# A nanobody interface on a bacterial GIY-YIG nuclease family protein

The starting design is a nanobody (VHH) that sits across a largely helical face of its target, a bacterial GIY-YIG nuclease family protein. All structures and outcomes here are computed predictions, untested by experiment.

Target sequence: MLESRIQIFYLLKHGSRREYKIGRTNNPLRREGEIGIQLPEKLQPLHYIKTDDPVGVEAYWHMRFASKRKEGEWFALSAQDVRAFNRWKRIY

Starting design: QVQLQESGGGLVQPGGSLRLSCAASGLISGIELSGWFRQAPGKEREFVAMIIYFTGYKDYADSVKGRFTISRDNGKNTVYLQMDSLKPEDTAVYYCAATSARLNPYGEYELYDSWGQGTQVTVSS

The predicted pose of the binder on its target:
């Protein structure tokens, strides 16, 4: 059952730069492992996290990656940072 | 808004233990998460541990997994970092951090970070 507060946080990589976007959507997965939004050609989806606590999850990445934020939801993440995001599949 | 005060730092031998406390005061009802960061001299501040209040979910830096435990006491508005099996490389100033969410007049959440002043942990070689 999808609740209106269930959100998916996704990590996108810029195709030609070492910059990453963290975004969120209410859309259900189109299929297992695939987020339900259309993406510009140059962005690569790397990972997603499902949660019923979108405010807490947003706060987590806001705090953890604060020093690496460039503009808006774009971040200059290291390989370790990406692995940290990739460890999470669900936060309930 | 939110004030954070760390305590529990000190000098300890390798293999020893310390427990850090972070007491929160002020507008604490909106805190969504708390965590610990550390900074050794000449190095960048690094993430240590974090707990999300609503879910109770915890995460740790790879370098401290299995040795450090973050926990929370709702009744005292306090977050703890239990540090076991301490090593000289754990020597740093440890900072407590919290992120609060507040509704603005338009009904949107705004996030606010708060930081403590830090407490020194020294693990003698």
């Amino acid at each position: 059952m999808l609740e209106s507060r269930i959100q998916i946080f996704y990590l996108l990589k810029h195709g030609s730069r070492r910059e990453y976007k963290i975004g969120r959507t209410n859309n259900p997965l189109r299929r297992e492992g695939e987020i339900g939004i259309q993406l510009p050609e140059k962005l690569q989806p790397l990972h997603y996290i499902k949660t019923d606590d979108p405010v807490g999850v947003e706060a987590y990445w806001h705090m953890r990656f604060a020093s690496k934020r460039k503009e808006g939801e774009w971040f200059a993440l290291s390989a370790q940072d990406v692995r940290a995001f990739n460890r999470w599949k669900r936060i309930y | 808004q939110v004030q954070l005060q760390e305590s529990g730092g000190g000098l300890v031998q390798p293999g020893g233990s310390l427990r850090l406390s972070c007491a929160a005061s002020g507008l604490i009802s909106g805190i969504e998460l708390s965590g610990w960061f550390r900074q050794a001299p000449g190095k960048e501040r690094e993430f240590v541990a974090m707990i999300i209040y609503f879910t109770g979910y915890k995460d740790y830096a790879d370098s401290v997994k299995g040795r450090f435990t973050i926990s929370r006491d709702n009744g005292k508005n306090t977050v703890y970092l239990q540090m076991d099996s301490l090593k000289p490389e754990d020597t740093a100033v440890y900072y407590c951090a919290a992120t609060s969410a507040r509704l603005n007049p338009y009904g949107e959440y705004e996030l606010y970070d708060s930081w403590g002043q830090g407490t020194q942990v020294t693990v003698s070689s």

Numbering runs sequentially along each chain, without an antibody scheme. The target helix spanning V55 to R64 lies against the binder's CDR1, CDR2, CDR3 and framework, with binder F37, M50, A97 and W115 gathered around target M63. CDR2 also reaches the target's loop residues D53, W88, I91 and Y92. Each design is made from, and compared with, the best so far, called the template.

## CDR2 and CDR3 at the target's loops and helix

If T to I at position 55 is applied to the binder, predicted binding goes down sharply. In CDR2, T55 rests against target D53, I91 and Y92. Isoleucine replaces a hydroxyl with extra hydrocarbon, which may sit poorly beside the aspartate, but the design cannot be placed reliably on the target.

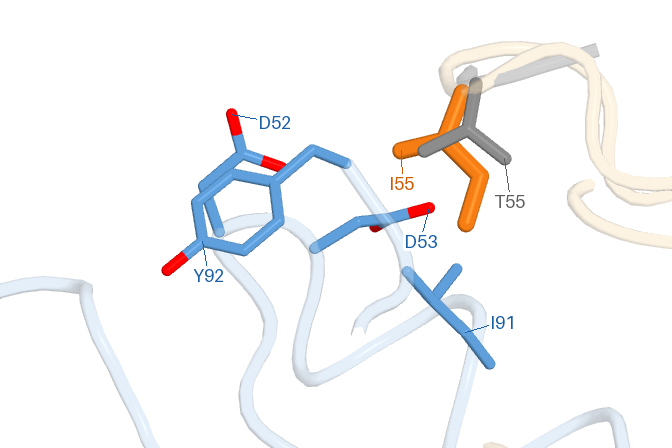
T to I at position 55, overlaid on the template's pose near target D53, I91 and Y92, with the old side chain gray, the new one orange and target residues blue. Throughout, dashed lines are the polar contacts of just the one model drawn; the description keeps to bonds found in a majority of the models.

Y to P at position 57 with D to A at position 113 is predicted to weaken binding greatly. Binder Y57 lies on target W88 and I91, while D113 in CDR3 hydrogen-bonds to target H62 and touches M63. No dependable pose emerges. Proline may distort CDR2 and alanine cannot keep the hydrogen bond, so either could be responsible.

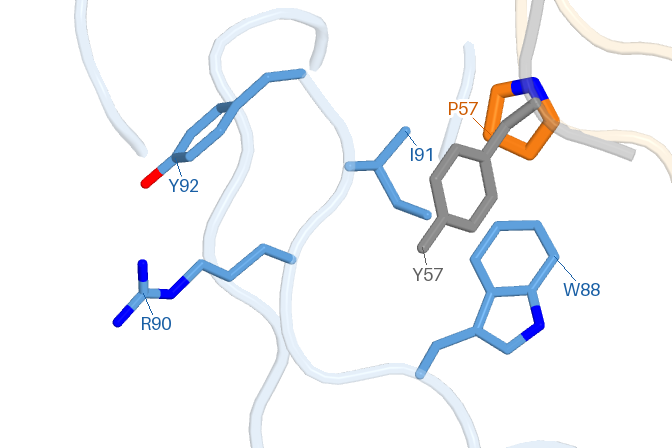
Y to P at position 57, beside target W88, R90, I91 and Y92.

Carrying F to R at position 54, the design is predicted to be a stronger binder than the template. F54 only leans on target D53. Arginine keeps that contact and reaches target D52, forming a salt bridge and a hydrogen bond to its backbone. A positive charge plausibly suits this acidic loop better than an aromatic ring. This design becomes the template.

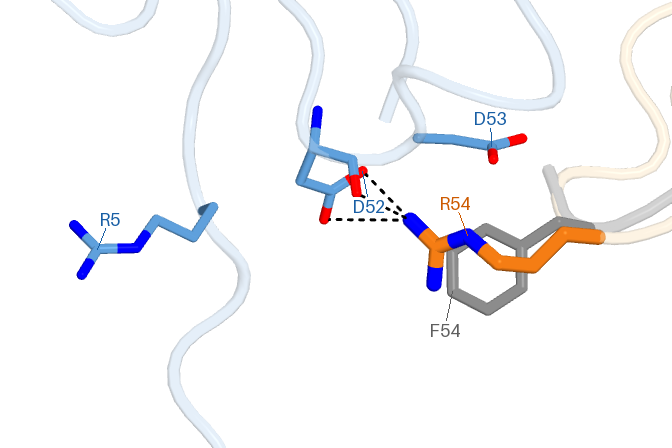
F to R at position 54, beside target R5, D52 and D53.

The variant with Y to R at position 109 is expected to be less able to bind. In the template, this CDR3 tyrosine touches target V55 and E58 and hydrogen-bonds to E58. Arginine stays on V55, bonds to its backbone and forms a salt bridge with E58. These contacts look favorable and do not explain the loss.

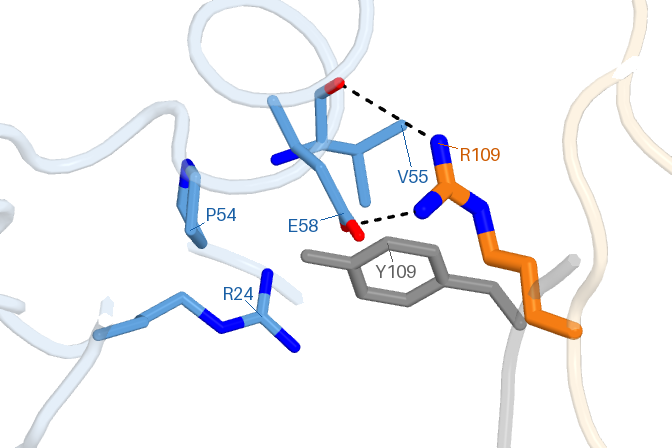
Y to R at position 109, beside target R24, P54, V55 and E58.

It would seem that I to Y at position 52 with D to Y at position 113 leaves predicted affinity far lower. Binder I52 fits against target G56 and W88, and binder D113 bonds to target H62. Either new ring might crowd its site, though the pose is too uncertain to tell.

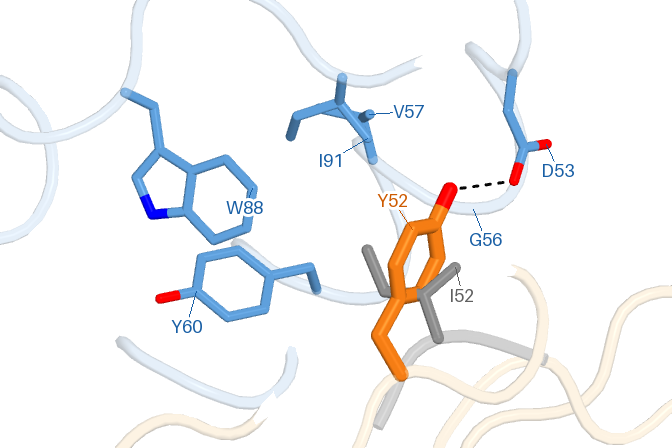
I to Y at position 52, among target G56, V57, Y60, W88 and I91.

If Y to R at position 57 is applied, predicted binding stays roughly flat. Arginine still lies along target W88 and I91 but lacks the tyrosine's hydrogen bond to W88, and binder R54 stops packing against target D52. The ring and its hydroxyl therefore appear replaceable. The template keeps Y57.

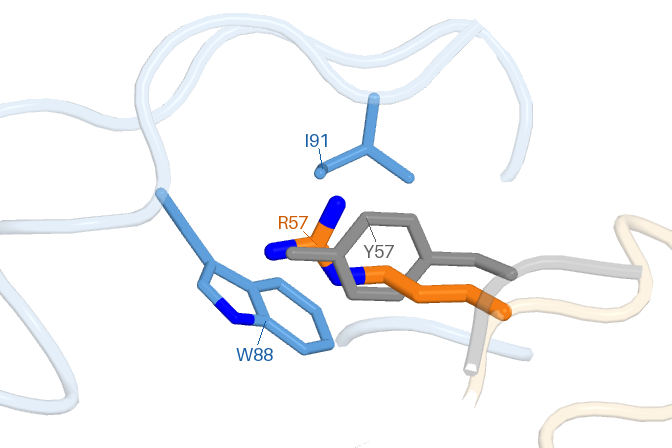
Y to R at position 57, beside target W88 and I91.

## The helix face around target A59 and its neighbors

L to V at position 111, in CDR3, is predicted to weaken binding severely. L111 covers target E58, A59 and H62. Valine is also hydrophobic but shorter, and may fail to reach this patch; the design finds no reliable placement.

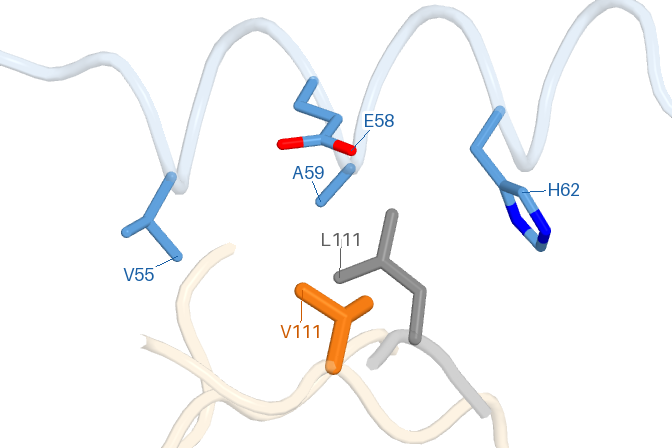
L to V at position 111, beside target V55, E58, A59 and H62.

Carrying D to S at position 59 and L to Q at position 111, the design is modelled as a much weaker binder. Serine keeps the hydrogen bond and packing with target Y60, but the salt bridge to target R64 becomes a hydrogen bond. Glutamine retains target A59 while losing E58 and H62. Binder R54 and T55 also loosen from the acidic loop. Lost charge pairing and lost packing could both contribute.

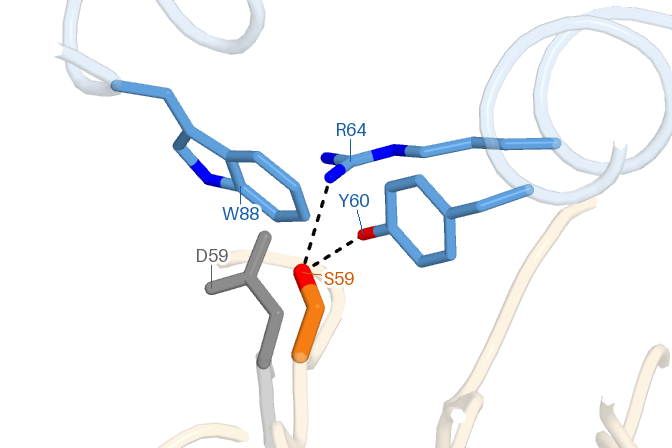
D to S at position 59, beside target Y60, R64 and W88.

The variant with Y to L at position 57 and T to P at position 99 is expected to be far less able to bind. Leucine touches target W88 but gives up the hydrogen bond and the contact with I91. Proline in CDR3 adds target M63 to the existing A59 contact. Elsewhere, some contacts form while others break, including binder I52 against target G56. The interface may be shifting, and neither change can be singled out.

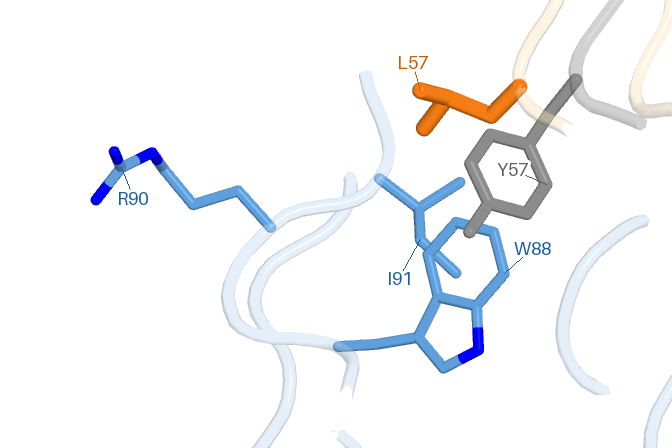
Y to L at position 57, beside target W88, R90 and I91.

Together, L to R at position 33 and L to Y at position 111 appear to leave computed affinity far lower. L33 in CDR1 rests on target A59 and Y60, and binder L111 shares A59. A charge or a large ring may be hard to accommodate there, but no trustworthy pose is available to check.

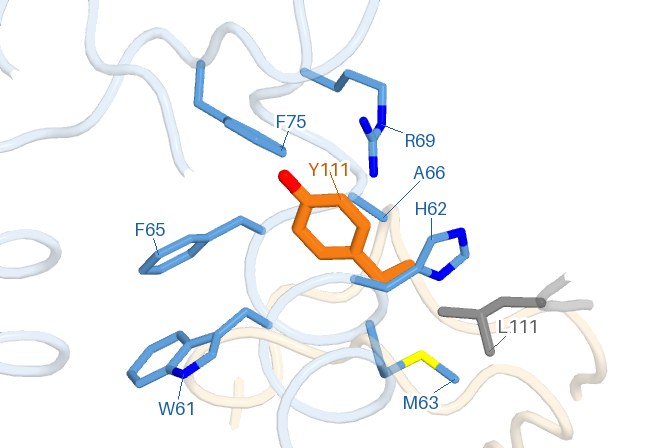
L to Y at position 111, overlaid on the template's pose, with target W61, H62, M63 and A66 among the residues drawn.

L to F at position 33 with A to I at position 101 is predicted to weaken binding greatly. Phenylalanine keeps target A59 and Y60 and adds M63, and isoleucine presses on target V55, which alanine only grazed. However, binder E32, M50 and I52 lose target V55, R64 and G56, respectively. The added bulk may push neighbors off the helix.

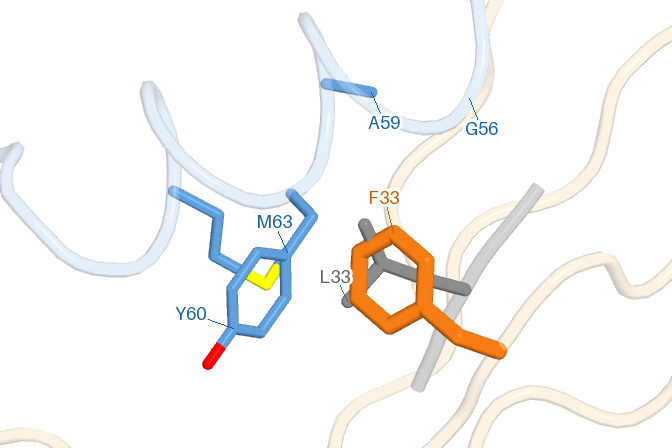
L to F at position 33, beside target G56, A59, Y60 and M63.

Carrying L to V at position 33 and Y to N at position 57, the design is predicted to bind more strongly than the template. Valine keeps target A59 and Y60, and asparagine keeps target W88 and I91 without the hydrogen bond. Binder I52 gains target V57 and I91, although binder R54 and D59 lose packing against target D52 and Y60, respectively. Smaller neighbors may let I52 settle in, but neither change is tested alone. Both join R54 in the new template.

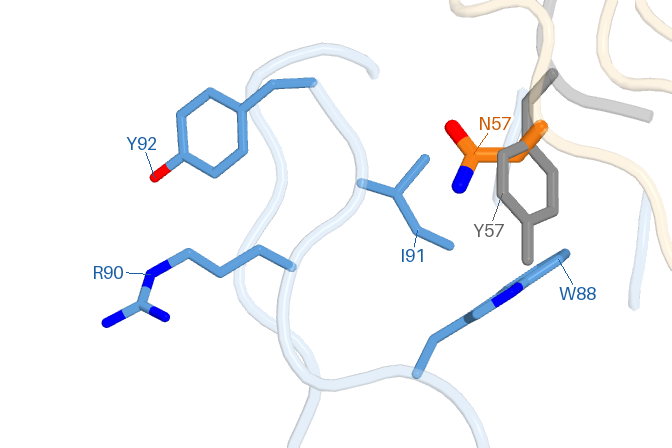
Y to N at position 57, beside target W88, R90, I91 and Y92.

## Around target D53 and along the helix

The variant with T to S at position 55 and E to K at position 108 is expected to be about as able to bind as the template. Serine only brushes target D53, I91 and Y92, where threonine rests firmly, and binder I52 loses target V57. Position 108 makes no lasting contact with either charge. Neither change is kept.

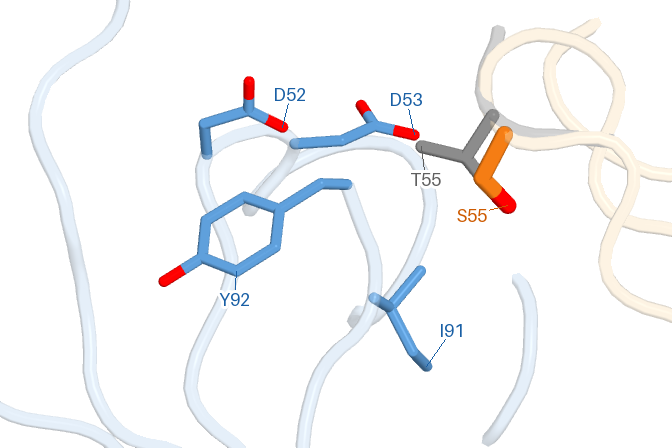
T to S at position 55, beside target D52, D53, I91 and Y92.

It would seem that E to R at position 32 leaves predicted affinity about where it was. The change removes a negative charge near target D53 and preserves contact with target V55. Binder R54 regains packing with target D52, while binder I52 loses target V57. The apparent repulsion may cost little, and E32 stays.

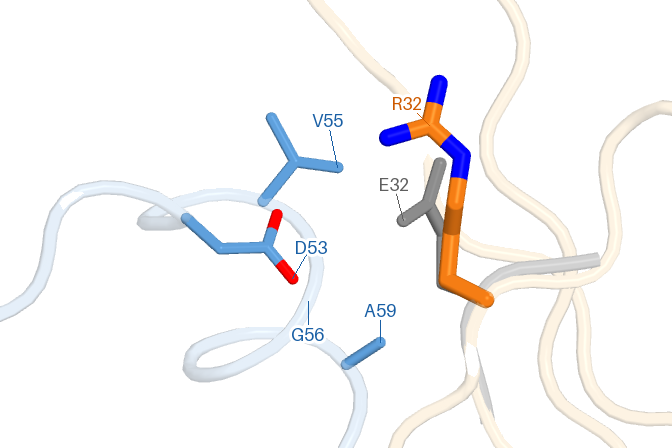
E to R at position 32, beside target D53, V55, G56 and A59.

If T to I at position 55 is applied to this newer template, predicted binding goes down. Isoleucine touches target D53, I91 and Y92 as threonine does, but binder I52 loses target I91 and binder N57 loses target W88. Given the earlier isoleucine and serine designs, the site seems to prefer something small and polar.

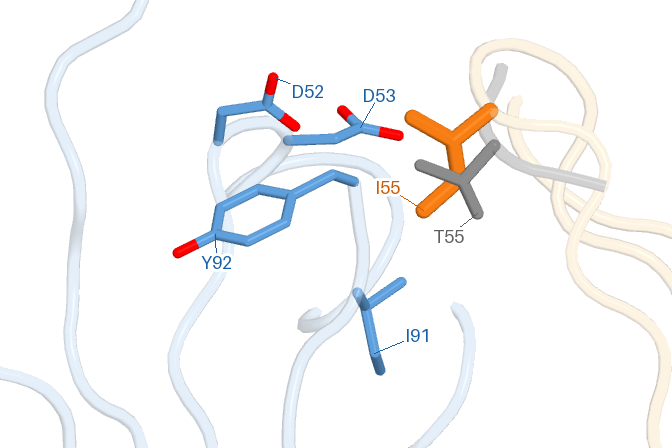
T to I at position 55, beside target D52, D53, I91 and Y92.

V to F at position 33 with D to E at position 113 is computed to weaken binding sharply. Phenylalanine again adds target M63 to A59 and Y60, while binder M50 loses M63 and binder I52 loses target V57 and Y60. Glutamate keeps the charge and the M63 contact but drops the hydrogen bond to target H62. Crowding, the missing bond or both may be the cause.

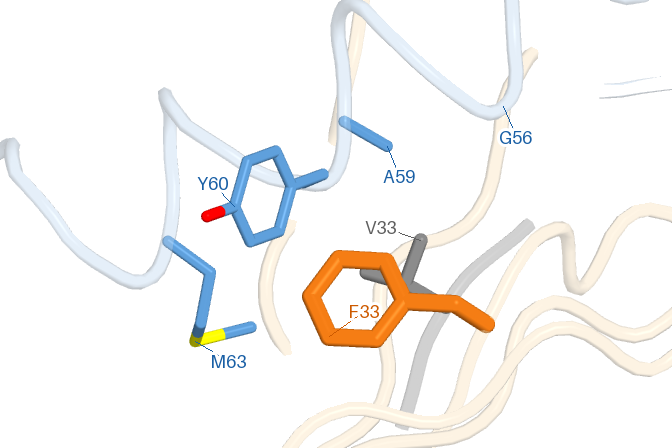
V to F at position 33, beside target G56, A59, Y60 and M63.

Carrying L to E at position 111, the design is predicted to be a far weaker binder. It has no reliable pose. Glutamate would put a negative charge where leucine covers target E58, A59 and H62, plausibly repelling E58 and sacrificing hydrophobic contact.

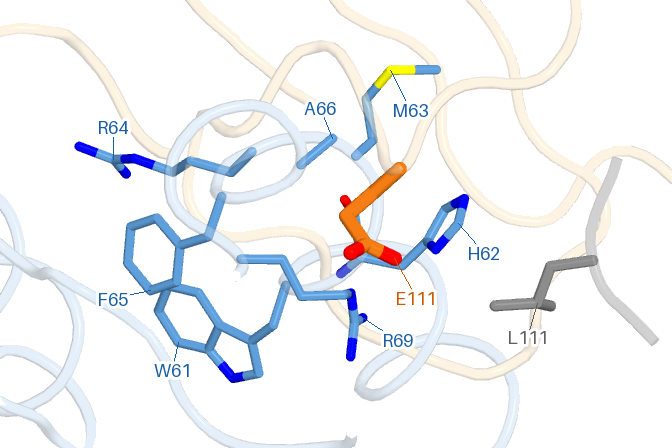
L to E at position 111, overlaid on the template's pose, with target H62, M63, R64 and A66 among the residues drawn.

## The whole interface

The best design carries L to V at position 33, F to R at position 54 and Y to N at position 57. It is predicted to bind far better than the starting design, with moderate confidence in the modelled interface.

Final design: QVQLQESGGGLVQPGGSLRLSCAASGLISGIEVSGWFRQAPGKEREFVAMIIYRTGNKDYADSVKGRFTISRDNGKNTVYLQMDSLKPEDTAVYYCAATSARLNPYGEYELYDSWGQGTQVTVSS

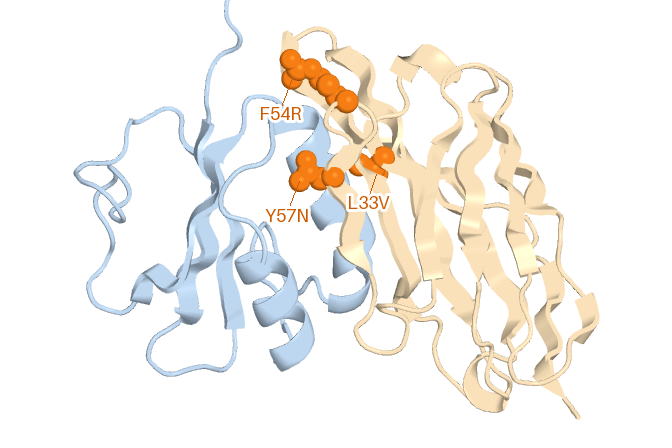
The final complex, with the target pale blue, the binder pale orange and side chains that differ from the start as orange spheres.

At the target's loops, the predictions favor arginine at binder position 54, which in the final model forms a salt bridge with target D53 and a hydrogen bond to target S4. Beside it they favor a small polar residue at 55 and retain isoleucine at 52. Position 57 can cover target W88 and I91 without an aromatic ring.

Along the helix, they favor leucine at binder position 111, a compact aliphatic residue at 33 and tyrosine over arginine at 109. The best design also keeps the hydrophobic cluster around target M63, binder D113 bonded to target H62, and binder D59 and D62 paired with the target's arginines R64, R83 and R87.

The changes to avoid are isoleucine at 55 and a shorter or acidic residue at 111. Large residues at 33 or 52, proline at 57 or 99, and replacements for D59 or D113 are also suspect, although each appears only alongside another change.